The target is RNA 2',3'-cyclic phosphodiesterase from Coriobacteriaceae: MRAFVALELPGDVVEDLVVLARQLQGYVRGRFMRRETYHVTLAFLGEVDESAARRAMDALDAACAGCDAPLLVAEGLGTFGRPHDATLWLGLREVPELMDIAAAVRHALDKAGVVFDRKAFRPHITLARRARLPREPLEGLVFPRQSVATCVTLFKSTLTPDGAIYKPLHRVQLAR

The starting binder is a 63-residue minibinder: NEDKVYNTFVRPADEESEGEAFLLKPFPGDEPVEIEVTFPSGAKVIVTARPISEEELESLELF

Structure prediction before any mutation:
């Protein structure tokens, strides 16, 4: 199964992201993410078997026990790819609690022998894929309010023609 | 230019633009840049852009 570990977003941030995405849709053609798919990826596991998935679940329980729920603060918009075929994302400020929980999760996955993508953690929320960027610069777009993340979740990812479907396999609630 | 692959990030340059997001296409070039851009409104942003390889792009799209 294809899996990843992510922070789930508080409802107020999701509502503000829906507004931002609606603003962007007036200027940017692309495959905008559905509201139920917004997340902050902490670790991408790729293909895992049932044994690795269960070790990942135990690793999450261990990692999150010592972590405070992180504040999510919008910092800017980013793209990667080509101007006519890009991924559009909202970058988050690298606040200590956010970087700490990502490091704790990755450390716990290492201890559990669970393989994950080793790329440096760069906190962001994907807004659209296959985006065609406008010729003109955009301003007047509104950041989501800052708020505290709610839980760390192991997701199963299934790619469909209509986009990704994420099924939660294991949730760990974060302390306030 | 249009076939080049970039990683681009645009953030407000100062606290006066706090809470506002901006979007720009990457500038053409082979070198990393970090520049200040002023919008018609007078808002200032910091643009960070760098070219990336196709292999790096494929890795970034996993997230």
């Amino acid at each position: 199964m294809r899996a990843f570990v992510a922070l789930e977003l508080p409802g107020d941030v999701v509502e503000d992201l829906v507004v931002l995405a609606r603003q962007l849709q007036g200027y940017v053609r692309g495959r905008f993410m559905r509201r139920e798919t917004y997340h902050v990826t902490l670790a991408f596991l790729g293909e895992v078997d049932e044994s690795a998935a269960r070790r990942a679940m135990d690793a999450l329980d261990a990692a999150c026990a010592g972590c405070d729920a992180p504040l999510l603060v919008a910092e800017g918009l980013g793209t990667f790819g080509r101007p006519h075929d890009a991924t559009l994302w909202l970058g988050l400020r690298e606040v200590p609690e956010l970087m700490d929980i990502a490091a704790a999760v990755r450390h716990a996955l290492d201890k559990a022998g669970v393989v994950f993508d080793r790329k440096a953690f760069r906190p962001h929320i994907t807004l659209a894929r296959r985006a065609r960027l406008p010729r003109e610069p955009l301003e007047g777009l509104v950041f989501p309010r800052q708020s505290v993340a709610t839980c760390v979740t192991l997701f199963k990812s299934t790619l469909t023609p209509d986009g990704a479907i994420y099924k939660p396999l294991h949730r760990v609630q974060l302390a306030r | 230019n249009e076939d080049k692959v970039y990683n681009t990030f645009v953030r407000p340059a100062d606290e006066e633009s706090e809470g506002e997001a901006f979007l720009l296409k990457p500038f053409p070039g082979d070198e990393p840049v970090e520049i200040e851009v002023t919008f018609p409104s007078g808002a200032k942003v910091i643009v960070t852009a760098r070219p990336i390889s196709e292999e790096e792009l494929e890795s970034l799209e996993l997230f």

The binder's first strand pairs with the target's backbone at Leu77, Thr79 and Gly81. A binder loop follows the target from Leu133 to Phe143, and the binder's helix and tail lie near the target's Phe80, Phe44 and Lys119. All structures and binding effects here are computed; none of these binders has been made or tested. Each design is compared with the baseline, the best so far.

What does F63Q do at the binder's C-terminus? Predicted affinity is about the same, and the baseline stays. Phe63 rests against the target's Thr41, Phe44, Asp117 and Lys119, while glutamine only grazes them. The binder's Ser59 gains a hydrogen bond to Asp117. The terminal ring appears dispensable.

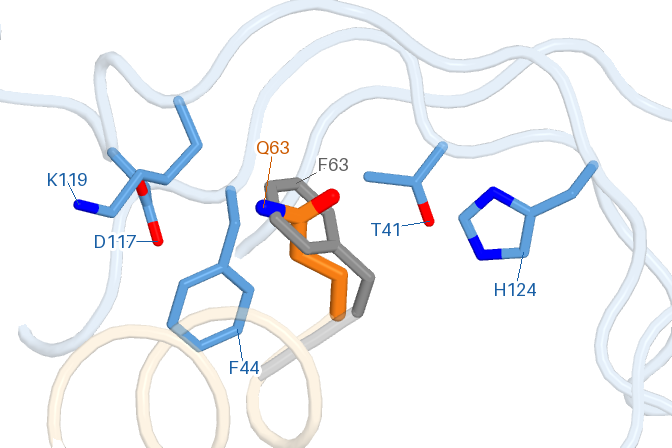
F63Q near Thr41, Phe44, Asp117 and Lys119, with the old side chain gray, the new one orange and target residues blue. Each close-up shows one of several predicted models, with close polar atoms joined by dashes; the text counts only contacts that most of the models share.

How does F39K fare in the binder's second strand? Predicted affinity is lower, so the change is dropped. Phe39 covers the target's Pro137, Leu138 and Glu139; lysine reaches only Glu139 and forms no salt bridge. This largely nonpolar patch probably prefers a hydrophobic partner.

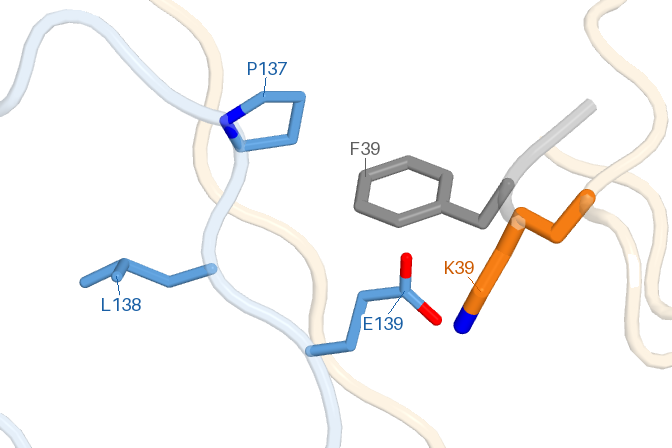
F39K beside the target's Pro137, Leu138 and Glu139.

Suppose D3R, F9H, K25I and F39L come together? The design has far lower predicted affinity and is set aside. No reliable placement emerges, so the new contacts are unknown. Originally, Asp3's backbone bonds to the target's Arg82, Phe9 lies against Leu77 and Trp89, Lys25 against Pro83 and Pro134, and Phe39 against Pro137. No single change can be blamed.

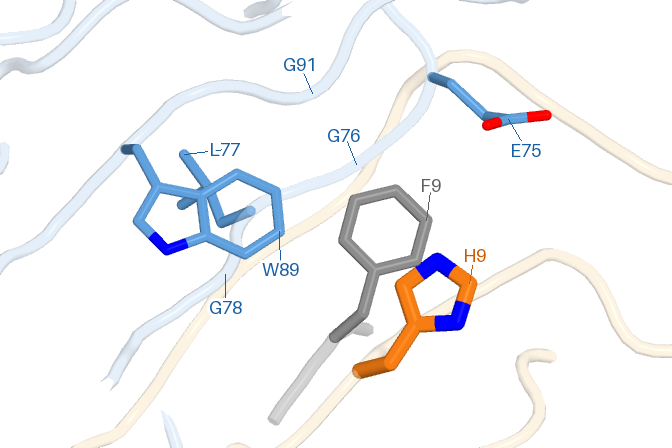
F9H, laid onto the earlier pose, near the target's Glu75, Leu77 and Trp89.

What about A21V in the binder's loop? Predicted affinity hardly moves, and alanine stays. Ala21 nestles among the target's Leu77, Leu141 and Phe143. Valine keeps both leucines but loses Phe143, and its backbone hydrogen bond moves from Leu141 to Leu138. The loop seems to accommodate the extra bulk by shifting.

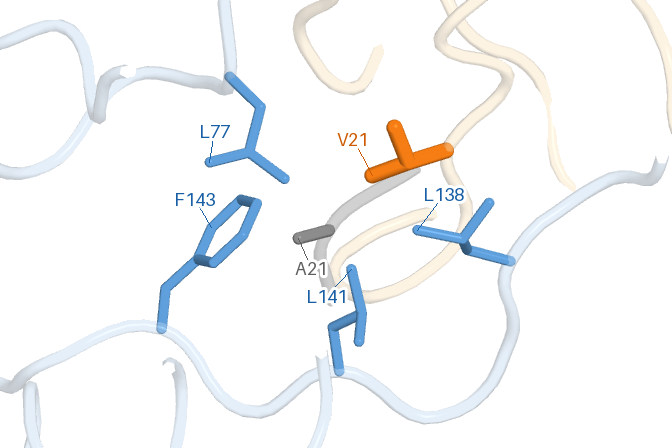
A21V among Leu77, Leu138, Leu141 and Phe143, with the old binder laid onto the new pose.

How does the first strand take F9Q? With lower predicted affinity, so Phe9 remains. Its ring spreads over the target's Glu75, Gly76, Leu77, Trp89 and Gly91. Glutamine hydrogen-bonds to Glu75's backbone but packs against Trp89 alone. Glycines leave room for a flat ring, and the new bond apparently cannot repay that lost coverage.

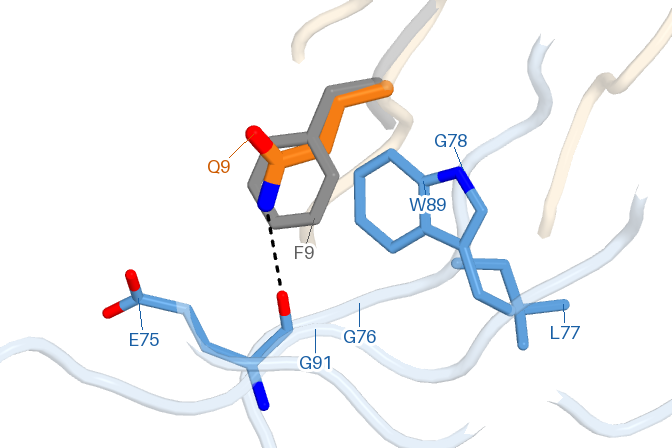
F9Q beside the target's Glu75, Gly76, Leu77, Trp89 and Gly91.

What follows from D3E, E20K, A21H and P26R? Predicted affinity is far lower, and the baseline holds. In the baseline, Asp3 meets the target's Arg82, Glu20 meets Gly140, Ala21 sits by Leu77 and Leu141, and Pro26 touches Pro83. The variant has no trustworthy pose. Histidine may crowd Ala21's niche, but this design cannot isolate that.

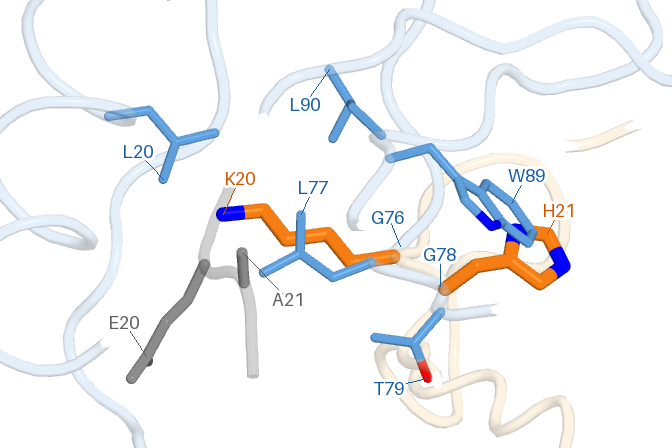
E20K and A21H, laid onto the earlier pose, with the target's Leu20, Leu77 and Trp89.

And the combination F9Y, L23A, F39L and S59A? Here predicted affinity is lower, and none is kept. Tyr9 preserves the ring's packing and adds hydrogen bonds to the target's Glu75 and Gly76. Ala59, like serine, touches Lys119. However, Ala23 loses its packing against Leu138, and Leu39 leaves Pro137 and Leu138. Reduced hydrophobic contact is a plausible cause, though the effects are entangled.

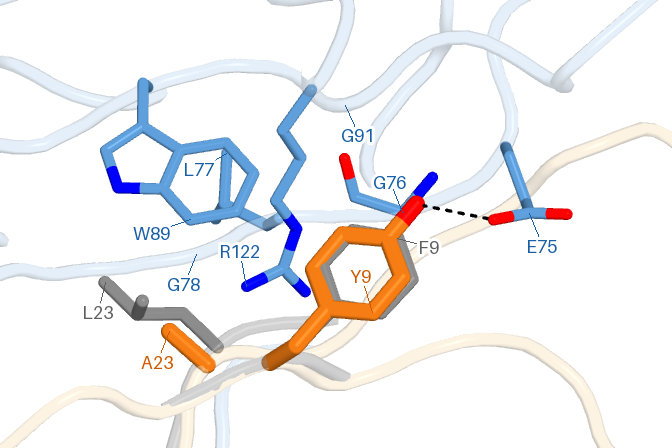
F9Y and L23A, with the target's Glu75, Gly76, Leu77 and Trp89.

Does E20S in the loop matter? Predicted affinity is essentially unchanged, so the baseline stands. Glu20 hydrogen-bonds to the backbone of the target's Gly140 but sits near the like-charged Glu139. Serine, which just brushes Leu141, gives up both the bond and the repulsion, and these may cancel.

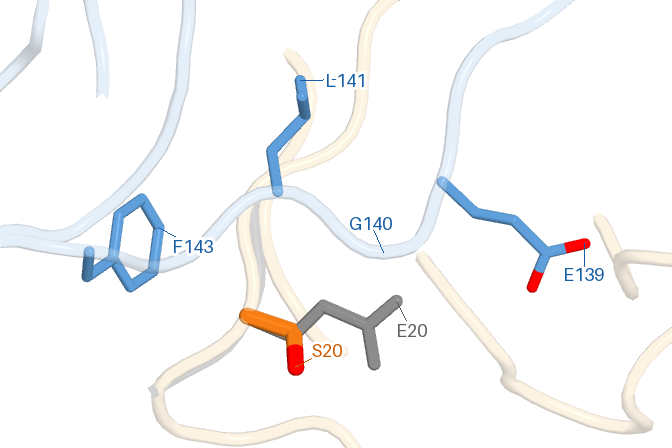
E20S near the target's Glu139, Gly140, Leu141 and Phe143.

What happens with L57G in the binder's helix? This design is rejected, with lower predicted affinity. Leu57 presses on the target's Phe80 and Gly81, whereas glycine scarcely reaches Phe80. Uncovering that ring is probably costly, and glycine also tends to destabilize helices.

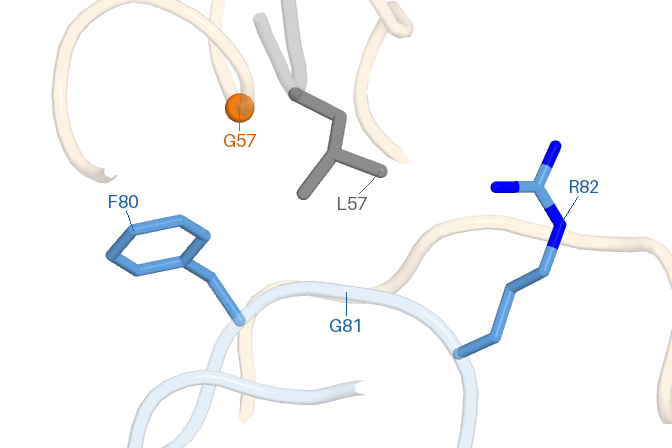
L57G beside the target's Phe80, Gly81 and Arg82.

What does L23A do by itself? Predicted affinity is lower, so leucine stays. Leu23 both packs against the target's Leu138 and pairs with its backbone. Alanine does neither and only skims Pro137, suggesting that the larger side chain helps seat the loop. This change may also have contributed to the result with F9Y, F39L and S59A.

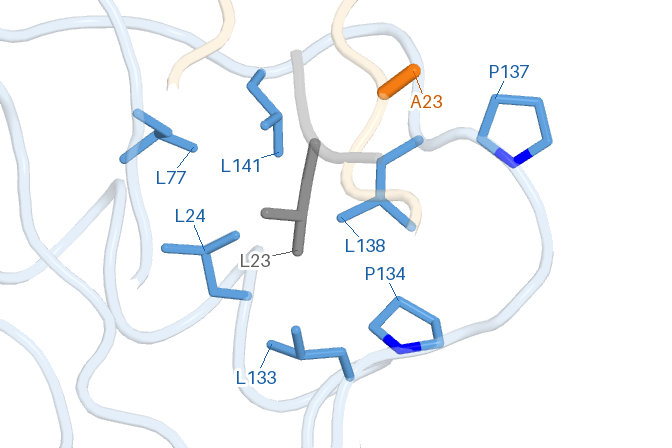
L23A near the target's Pro134, Pro137, Leu138 and Leu141.

Where do Y6W, A21E, L57K and F63L lead? To far lower predicted affinity, leaving the baseline in place. Beforehand, Tyr6 pairs with the target's Gly81, Ala21 faces Leu77, Leu57 covers Phe80 and Phe63 meets Phe44. The variant cannot be placed with confidence. Charges at the hydrophobic positions 21 and 57 are reasonable suspects, though neither is tried alone.

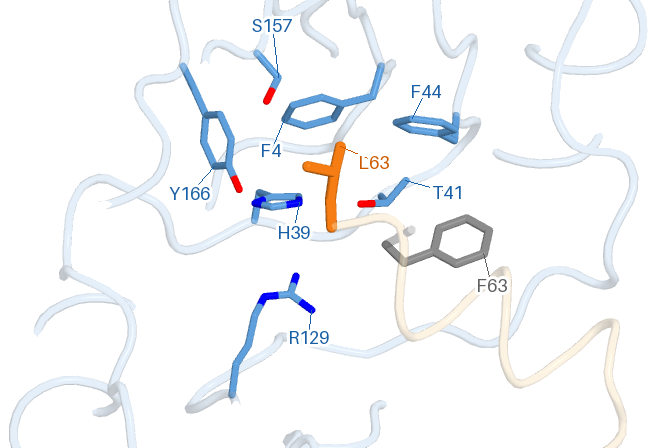
F63L with the target's His39, Thr41, Phe44 and Arg129.

What comes of V5A, just before the first strand? Predicted affinity is higher, and this design becomes the baseline. Alanine touches the target's Gly81 and Arg82, just as valine does. Elsewhere, the binder's Ile52 gains contact with Phe80, while Glu61 loses it and Leu57 leaves Gly81. These contacts do not clearly explain the gain.

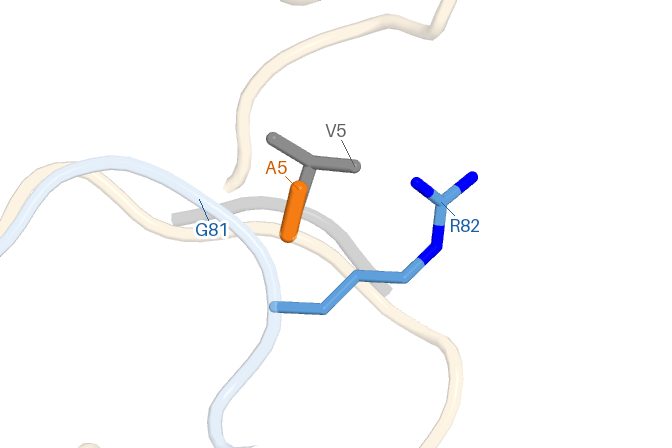
V5A against the target's Gly81 and Arg82.

How does E20K fare as a single change? It joins V5A in the baseline, with higher predicted affinity. Glutamate's bond to the target's Gly140 and its repulsion from Glu139 both disappear, and lysine lightly touches Leu141 and Phe143. Since serine brings no gain, removing the acid seems insufficient. A positive charge near Glu139 may help, although no salt bridge appears. Its earlier showing alongside D3E, A21H and P26R was a poor guide to its own effect.

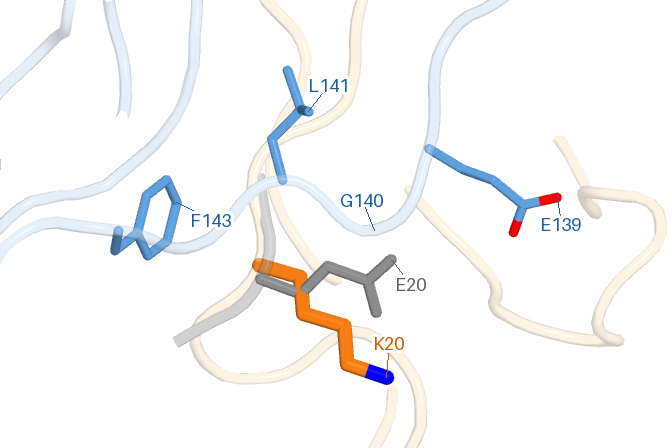
E20K near the target's Glu139, Gly140, Leu141 and Phe143.

What of N7D, A49T, E61L and F63Q together? Predicted affinity is higher, and all are carried forward. In the first strand, Asp7 trades asparagine's contact with the target's Phe80 for a salt bridge to Arg122. In the helix, Leu61 settles on Phe80, where glutamate has no lasting contact. Position 49, in the third strand, stays off the interface. Gln63 loses phenylalanine's packing on Phe44 and Asp117 and the backbone bond to Arg129. The salt bridge and the leucine are plausible contributors, but neither is isolated.

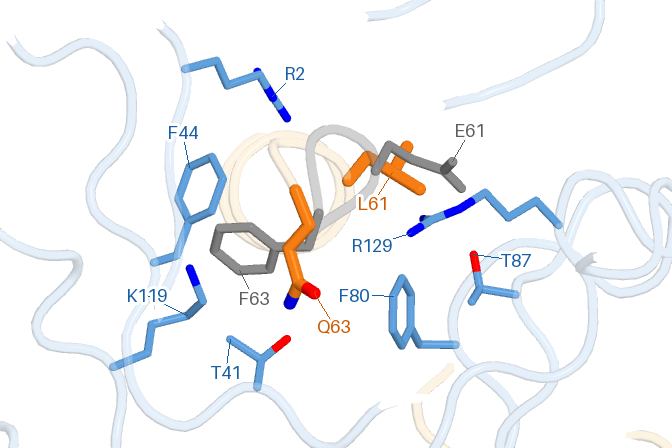
F63Q and E61L, with the target's Arg2, Phe44, Phe80 and Arg129.

What does F39L do alone? Predicted affinity stays level, and the change is not adopted. Leucine touches the target's Pro137 and Glu139, as phenylalanine does in this baseline. Taken with F39K, this suggests that position 39 needs hydrophobic bulk more than aromaticity.

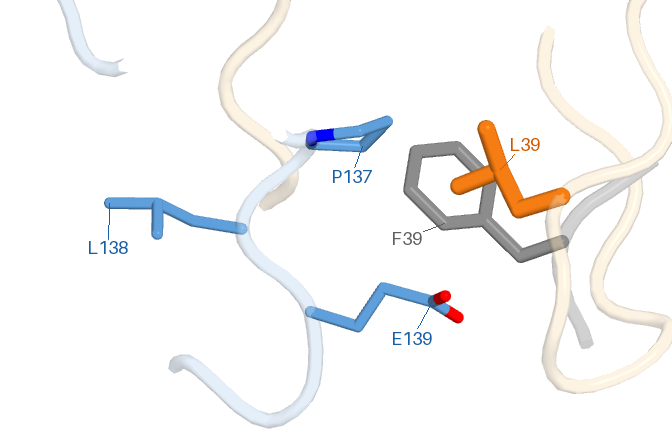
F39L beside the target's Pro137, Leu138 and Glu139.

And E2W, near the binder's N-terminus? There is no real difference in predicted affinity, so Glu2 remains. It only grazes the target's Arg82, Pro83 and His84, and tryptophan finds no stable partner. A large ring presumably adds little without a surface to rest on.

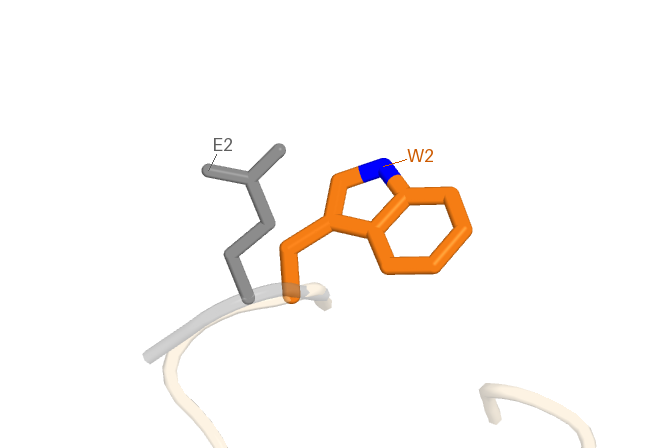
E2W, with no target residue close enough to be drawn.

The best design carries V5A, N7D, E20K, A49T, E61L and F63Q, and has a confidently modelled interface and far higher predicted affinity than the start: NEDKAYDTFVRPADEESEGKAFLLKPFPGDEPVEIEVTFPSGAKVIVTTRPISEEELESLLLQ

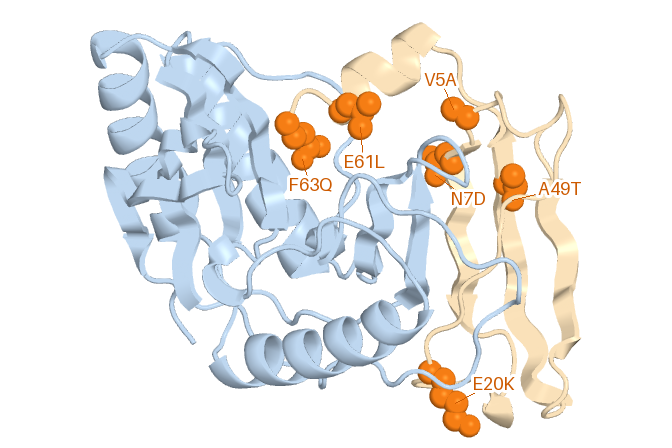
The final complex, with the target pale blue, the binder pale orange and the side chains that differ from the start as orange spheres.

For this target, the predictions favor a binder that pairs its backbone with the target at positions 6, 8 and 10 and again at 19, 21 and 23, with hydrophobic side chains around those pairings. They favor an aromatic ring at 9 against the target's Leu77 and Trp89, a small nonpolar residue at 21, leucine at 23 against Leu138, and phenylalanine or leucine at 39 over Pro137. In the helix, they favor keeping Leu57, with Leu60 and Leu61 covering the target's Phe80.

Alanine at 5 and lysine at 20 each raise predicted affinity. Aspartate at 7, facing the target's Arg122, is supported only as part of a group, and positions 2 and 63 look tolerant. The modelled results argue against glutamine at 9, lysine at 39, trimming the leucines at 23 or 57, and changing several hydrophobic contacts at once.